# Editing a minibinder against a DksA C4-type protein

The target is the DksA C4-type domain-containing protein from Thiohalobacter sp. COW1.

Target sequence: MEREMLSKDEQETWEKRKKEIRTRHPRLFPKPLGFACPPAWAEVLEDTFRQMEEAAERMDLPTDAWPQITDVKEKYGGLRIYYQGCSLSDEAVFDQIIEAAEERIERTCVQCGAPGRVGPGGMWSYCGEHMPETEDKRVL

Starting binder: QVSPNQRRRYLRRIARFLRLYRYERKHNGGDVDKDDFIELFKDYIKDDNFSDEAYEEIIKEFKKFIQ

All structures here are modeled, so every effect on binding is a prediction rather than a measurement.

## Round 1

What do L20I (helix 1), V32R (loop) and L40E (helix 2) do to the starting binder?

Predicted binding is reduced. Ile20 keeps target Met123 but loses Gly122 and Val139, while Arg32 finds no lasting partner. Glu40 keeps target Tyr76 but gives up Val139 and Leu140, nonpolar neighbors that probably suit a charge poorly. The starting binder remains the current lead.

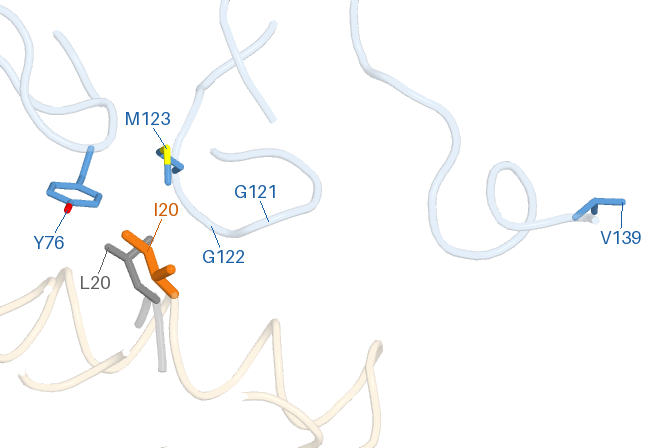
L20I near target Gly122, Met123 and Val139, with the old side chain gray, the new one orange and target residues blue. These views use one predicted model apiece and draw its polar contacts as dashes; the text goes by what most predictions agree on, which may be fewer bonds.

## Round 2

How does the current lead respond to N5D, R13E and R19K, all in helix 1?

Predicted binding is sharply reduced, and no reliable pose emerges. Asn5 had hydrogen-bonded to target Asp95, while Arg13 and Arg19 paired with Glu102 and Glu106. New acids at positions 5 and 13 would plausibly repel this acidic surface.

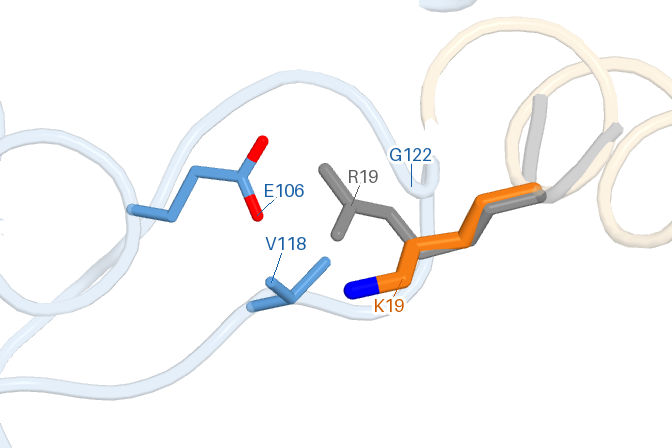
R19K laid onto the earlier pose, beside target Glu106, Val118 and Gly122.

## Round 3

What follows from R13E and N28R in helix 1, plus D47L in a loop?

Predicted binding is greatly reduced, again without a dependable pose. Asn28 only grazed target Arg138, but leucine cannot replace Asp47's salt bridges to target Lys73 and Lys75. R13E, shared with round 2, is also a suspect.

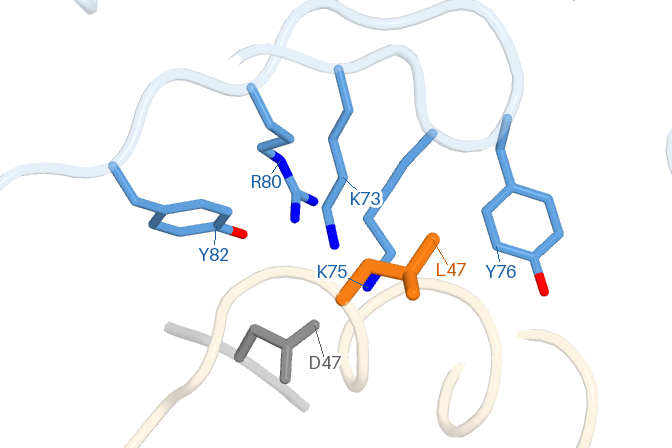
D47L laid onto the earlier pose, near target Lys73, Lys75 and Tyr82.

## Round 4

What happens with N28D in helix 1 and D43N and K46F in helix 2?

Predicted binding is heavily reduced. Asp28 gains a salt bridge to target Arg138 and Phe46 a backbone hydrogen bond with Lys75. However, Asn43 loses the hydrogen bond to target Tyr76, and binder Phe17 stops packing there, which may outweigh the gains.

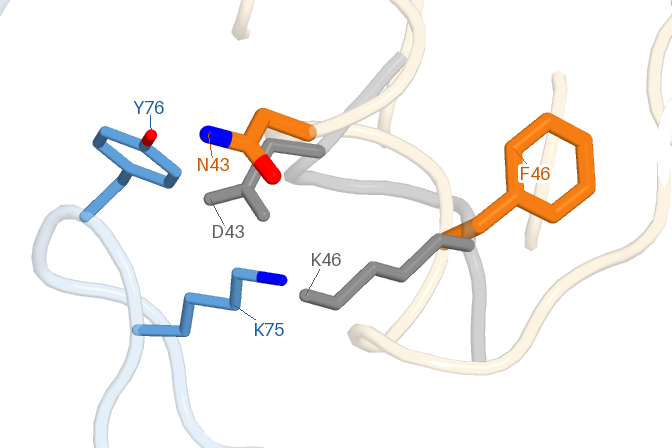
D43N and K46F beside target Lys75 and Tyr76.

## Round 5

How do Y23I and N28R in helix 1 fare with K46S in helix 2?

Predicted binding is improved. Ser46 hydrogen-bonds to target Lys75, replacing a lysine whose charge may have been unwelcome there. Ile23 touches only Gly121 of the target's Pro120–Gly122 stretch that tyrosine covered, and Arg28 just brushes Leu140. No edit can be credited alone, and all three enter the current lead.

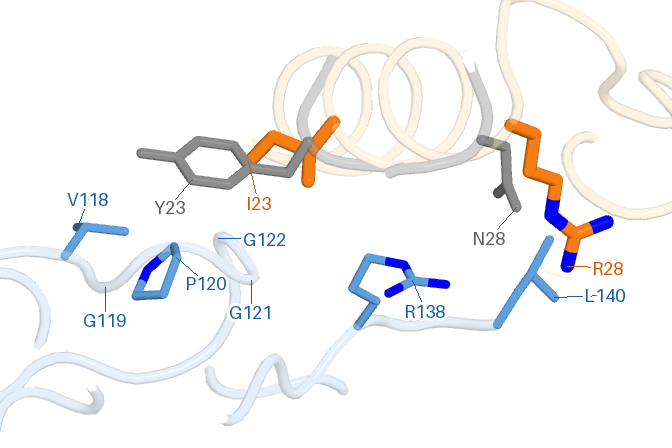
Y23I and N28R near target Pro120, Gly121, Gly122, Arg138 and Leu140.

## Round 6

What comes of R16V, L40N and I59A, one in each helix?

Predicted binding is reduced by a wide margin. Arg16 paired with target Glu106 and hydrogen-bonded to the backbone of Tyr76, Gly77 and Met123, none of which valine's side chain can do. Asn40 largely withdraws from target Tyr76 and Leu140. Position 59 has no steady target contact either way.

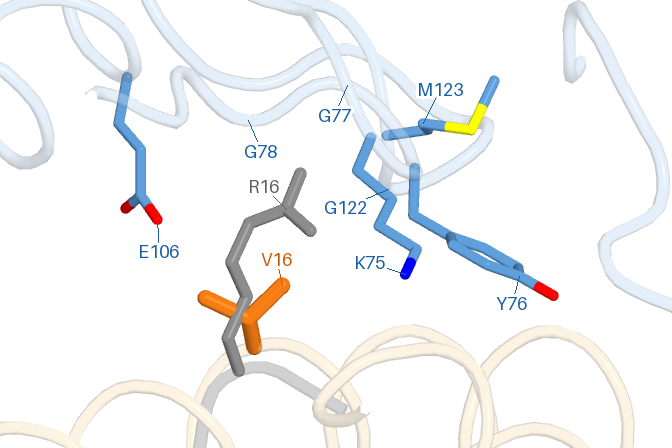
R16V among target Tyr76, Gly77, Glu106 and Met123.

## Round 7

Where do N5Y and L20M in helix 1 and F37E in helix 2 take the design?

Predicted binding is strongly reduced. Tyr5 exchanges the hydrogen bond to target Asp95 for packing on Ala92, and Met20 trades Val139 for Tyr76. Glu37 abandons target Val139 and Leu140, probably removing useful nonpolar cover.

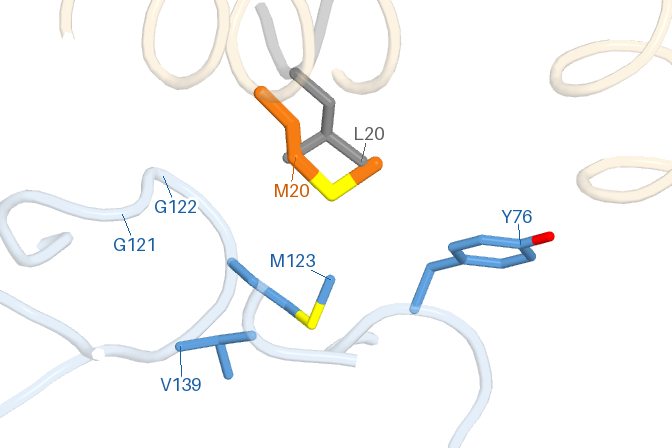
L20M near target Tyr76, Gly122, Met123 and Val139.

## Round 8

What is the effect of R9K, R12S and F17L in helix 1?

Predicted binding is reduced. Lys9 stays positive but loses the salt bridge to target Asp95, and the short Ser12 loses those to Glu102 and Glu103. Leu17 no longer packs on target Tyr76, suggesting that phenylalanine's larger ring supplies needed reach.

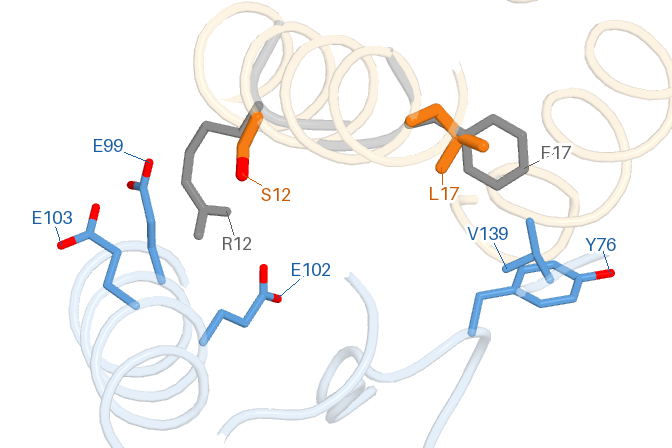
R12S and F17L near target Tyr76, Glu99, Glu102 and Glu103.

## Round 9

How does helix 1 take to N5S, L20I and E24A?

Predicted binding is improved. Ser5 preserves the hydrogen bond to target Asp95, and Ile20 packs on Met123 and Leu140. Ala24 gives up a salt bridge to target Arg138, but binder His27 now packs on Val139 and Arg28 hydrogen-bonds to Leu140's backbone. The target's tail may fit better this way, although L20I accompanied a loss in round 1. All three edits join the current lead.

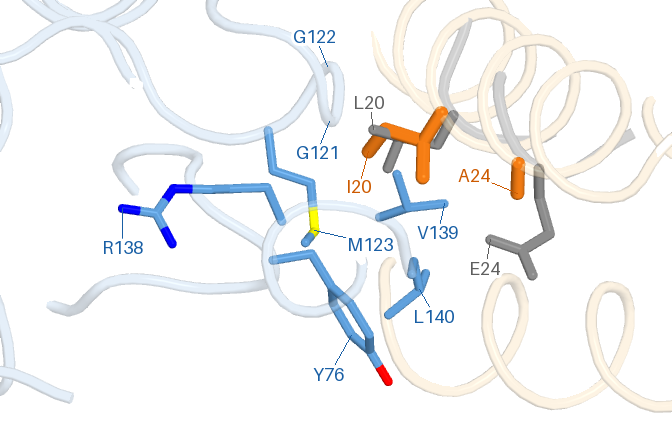
L20I and E24A near target Met123, Arg138, Val139 and Leu140.

## Round 10

What results from R9K and R13V in helix 1 with S46A in helix 2?

Predicted binding is sharply reduced. Lys9 leaves target Asp95 and sits near the like-charged Arg80. Val13 loses the salt bridge to target Glu102, and Ala46 lacks the hydroxyl that bonded to Lys75.

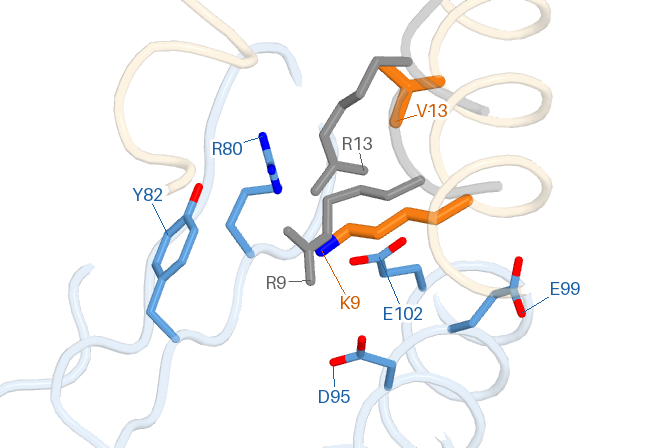
R13V and R9K near target Arg80, Asp95 and Glu102.

## Round 11

How do I23L (helix 1), L40E (helix 2) and D48W (loop) compare with the current lead?

Predicted binding is greatly reduced. Leu23 still packs on target Gly121, and Glu40 even adds a hydrogen bond to Tyr76. Trp48 forfeits aspartate's salt bridge to target Arg80 and hydrogen bond to Tyr82, a likely cost, while binder Ser5 lets go of Asp95.

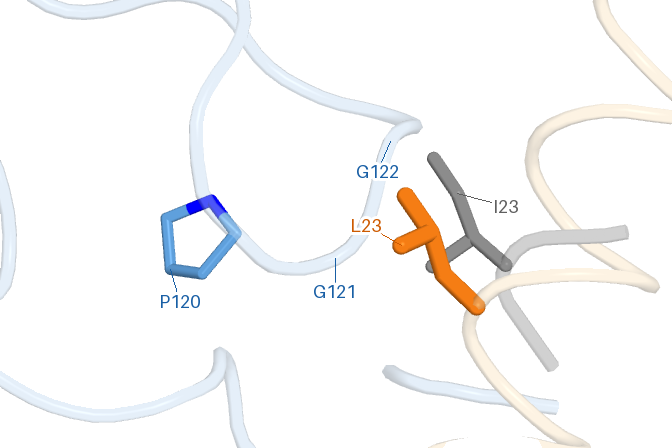
I23L beside target Pro120, Gly121 and Gly122.

## Round 12

What if helix 1 carries R9K, R12Q and R13Q?

Predicted binding is heavily reduced. These positions lose their salt bridges to target Asp95, Glu99 and Glu102, although Gln12 still packs on Glu99. Glutamine is polar but neutral, so this acidic helix appears to need charge as well.

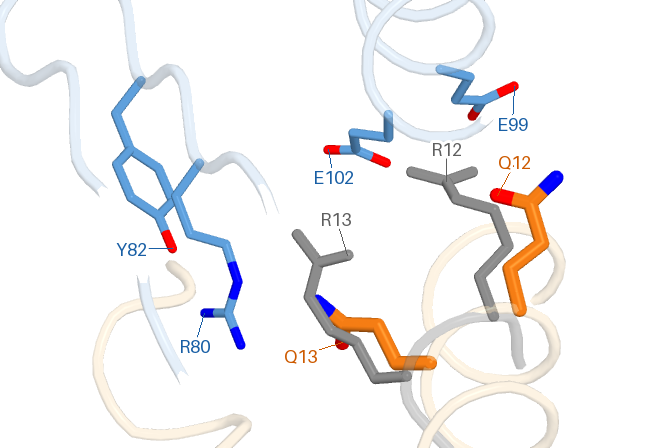
R12Q and R13Q near target Arg80, Glu99 and Glu102.

## Round 13

What do R13Q and F17L in helix 1 do alongside the loop edit D47E?

Predicted binding is strongly reduced. Gln13 drops the salt bridge to target Glu102, and Leu17 loses Tyr76 and Leu140. The longer Glu47 still pairs with target Lys73 and Lys75 but stops packing on Lys73 and Tyr82, so matching charge does not preserve every contact.

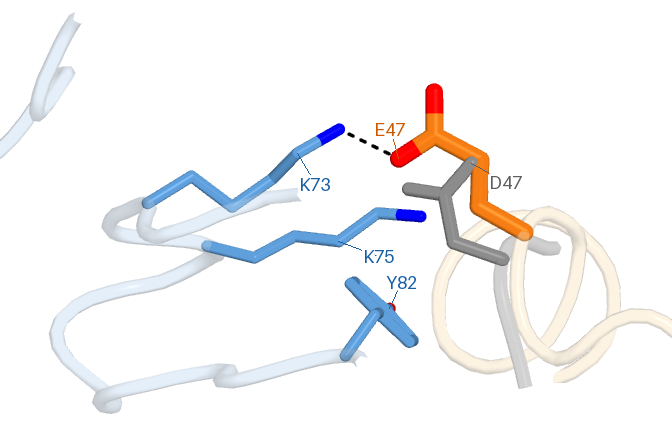
D47E beside target Lys73, Lys75 and Tyr82.

## Round 14

How does R28Y in helix 1 combine with the loop edits D47E and D48W?

Predicted binding is reduced substantially. Tyr28 loses the hydrogen bond to target Leu140's backbone, Glu47 pairs with Lys73 but not Lys75, and Trp48 holds no partner. The target's basic strand residues probably suit the two compact aspartates better.

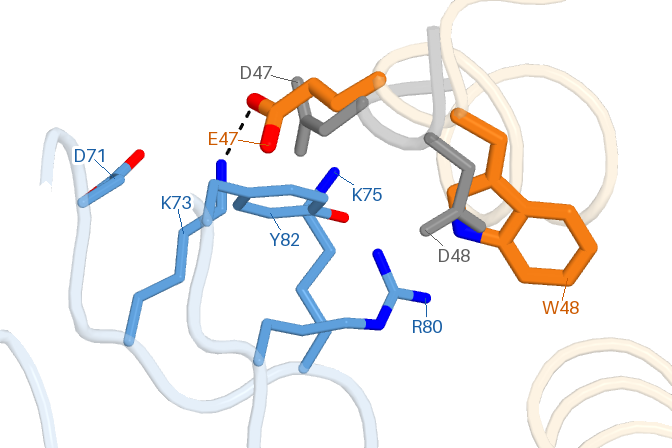
D47E and D48W near target Lys73, Lys75, Arg80 and Tyr82.

## Round 15

What follows from R28L in helix 1 with L40V and D43N in helix 2?

Predicted binding is sharply reduced. Val40 still packs on target Tyr76, but Asn43 loses its hydrogen bond there, as in round 4; the charged aspartate is likely the better acceptor. Leu28 releases target Leu140, as do binder Ile20 and Phe37.

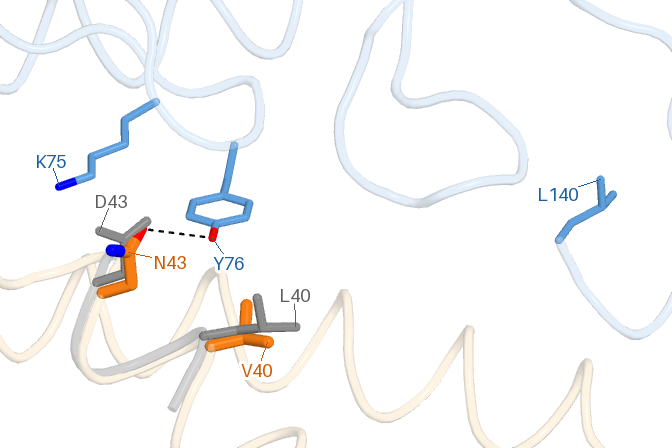
D43N and L40V near target Lys75, Tyr76 and Leu140.

## Round 16

What happens with F17N in helix 1 and F37K and Y44R in helix 2?

Predicted binding is greatly reduced, with no trustworthy pose. The three aromatic rings had together covered target Tyr76, Arg80 and Leu140. Polar replacements probably weaken that packing, and Arg44 could repel target Arg80.

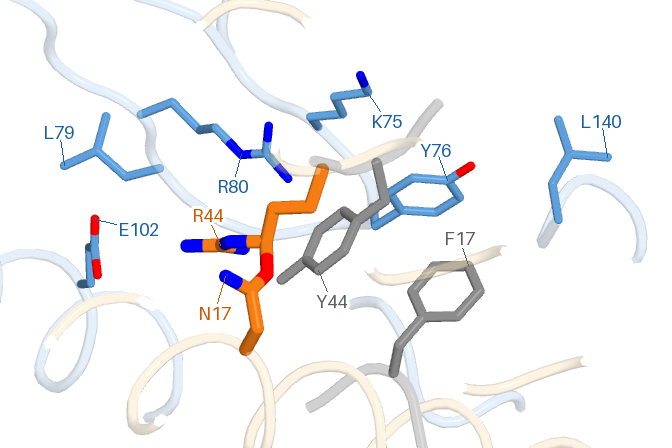
Y44R and F17N near target Tyr76, Arg80 and Leu140.

## Round 17

How does the current lead handle R16T in helix 1 with F37A and Y44Q in helix 2?

Predicted binding is reduced. Thr16 hydrogen-bonds to target Glu106 but loses arginine's backbone bonds, and Ala37 scarcely reaches Leu140. Gln44 keeps packing on target Tyr76 and hydrogen-bonds to Arg80. These polar contacts may soften the loss.

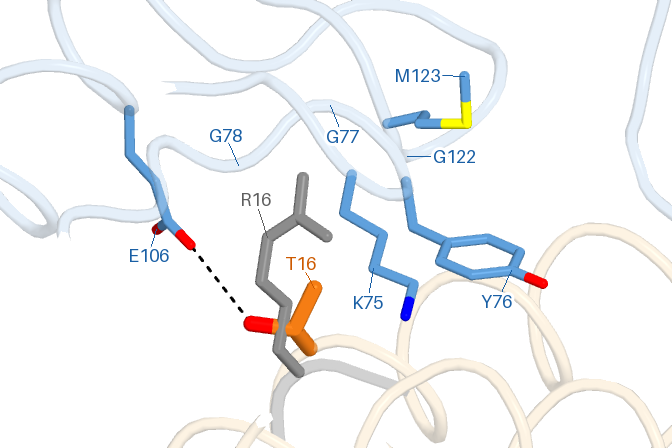
R16T among target Tyr76, Gly77, Glu106 and Met123.

## Round 18

What comes of R9E (helix 1), L40D (helix 2) and D48G (loop)?

Predicted binding is heavily reduced, and the binder adopts a different pose. Glu9 leaves target Asp95 and lies near the like-charged Glu91. Asp40 swaps Tyr76 packing for salt bridges to target Lys75 and Arg80, while Gly48 loses Arg80 and Tyr82. The redistributed charge may drive the move.

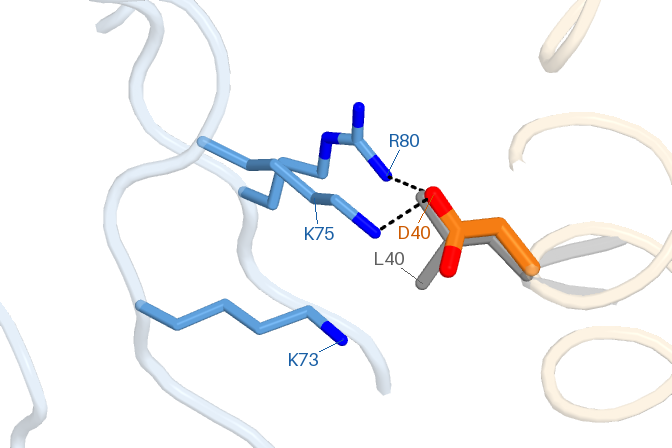
L40D near target Lys73, Lys75 and Arg80, with the old binder laid onto the new pose.

## What this target wants

The best design comes from round 9 and carries N5S, L20I, Y23I, E24A, N28R and K46S. Its modeled interface is confident, and its predicted binding is improved over the start.

Final binder: QVSPSQRRRYLRRIARFLRIYRIARKHRGGDVDKDDFIELFKDYISDDNFSDEAYEEIIKEFKKFIQ

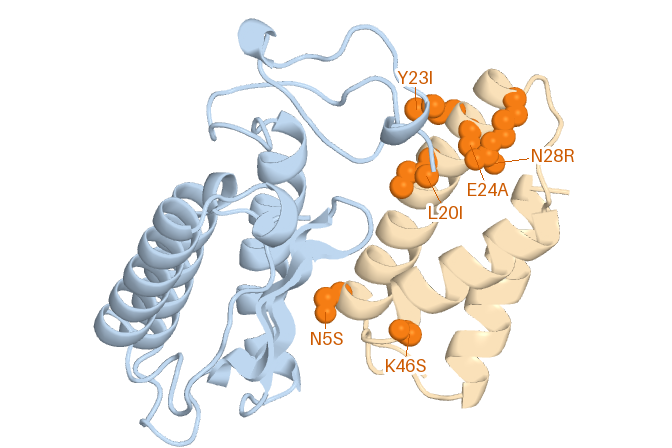
The whole final complex, with the target pale blue, the binder pale orange and side chains that differ from the start as orange spheres.

Since edits always come in threes, these preferences are inferences. The predictions favor arginines at binder positions 8, 9, 12, 13, 16 and 19, facing target Asp95, Glu99, Glu102 and Glu106, with Arg16 and Arg19 also bonding to backbone. They favor aspartates at binder positions 43, 47 and 48 against target Lys73, Lys75, Tyr76, Arg80 and Tyr82.

For packing, they favor binder Phe17, Ile20, Phe37, Leu40 and Tyr44 around target Tyr76, Met123 and Leu140. At the edges, small hydroxyl-bearing side chains suit binder positions 5 and 46, while Ile23 meets target Gly121, and His27 and Arg28 hold the target's tail.

The predictions disfavor neutralizing or reversing the arginines, putting charges in the packing positions, and replacing Asp48 with tryptophan or glycine. Even conservative edits such as R9K, F17L, D43N and D47E appear only in designs with reduced predicted binding.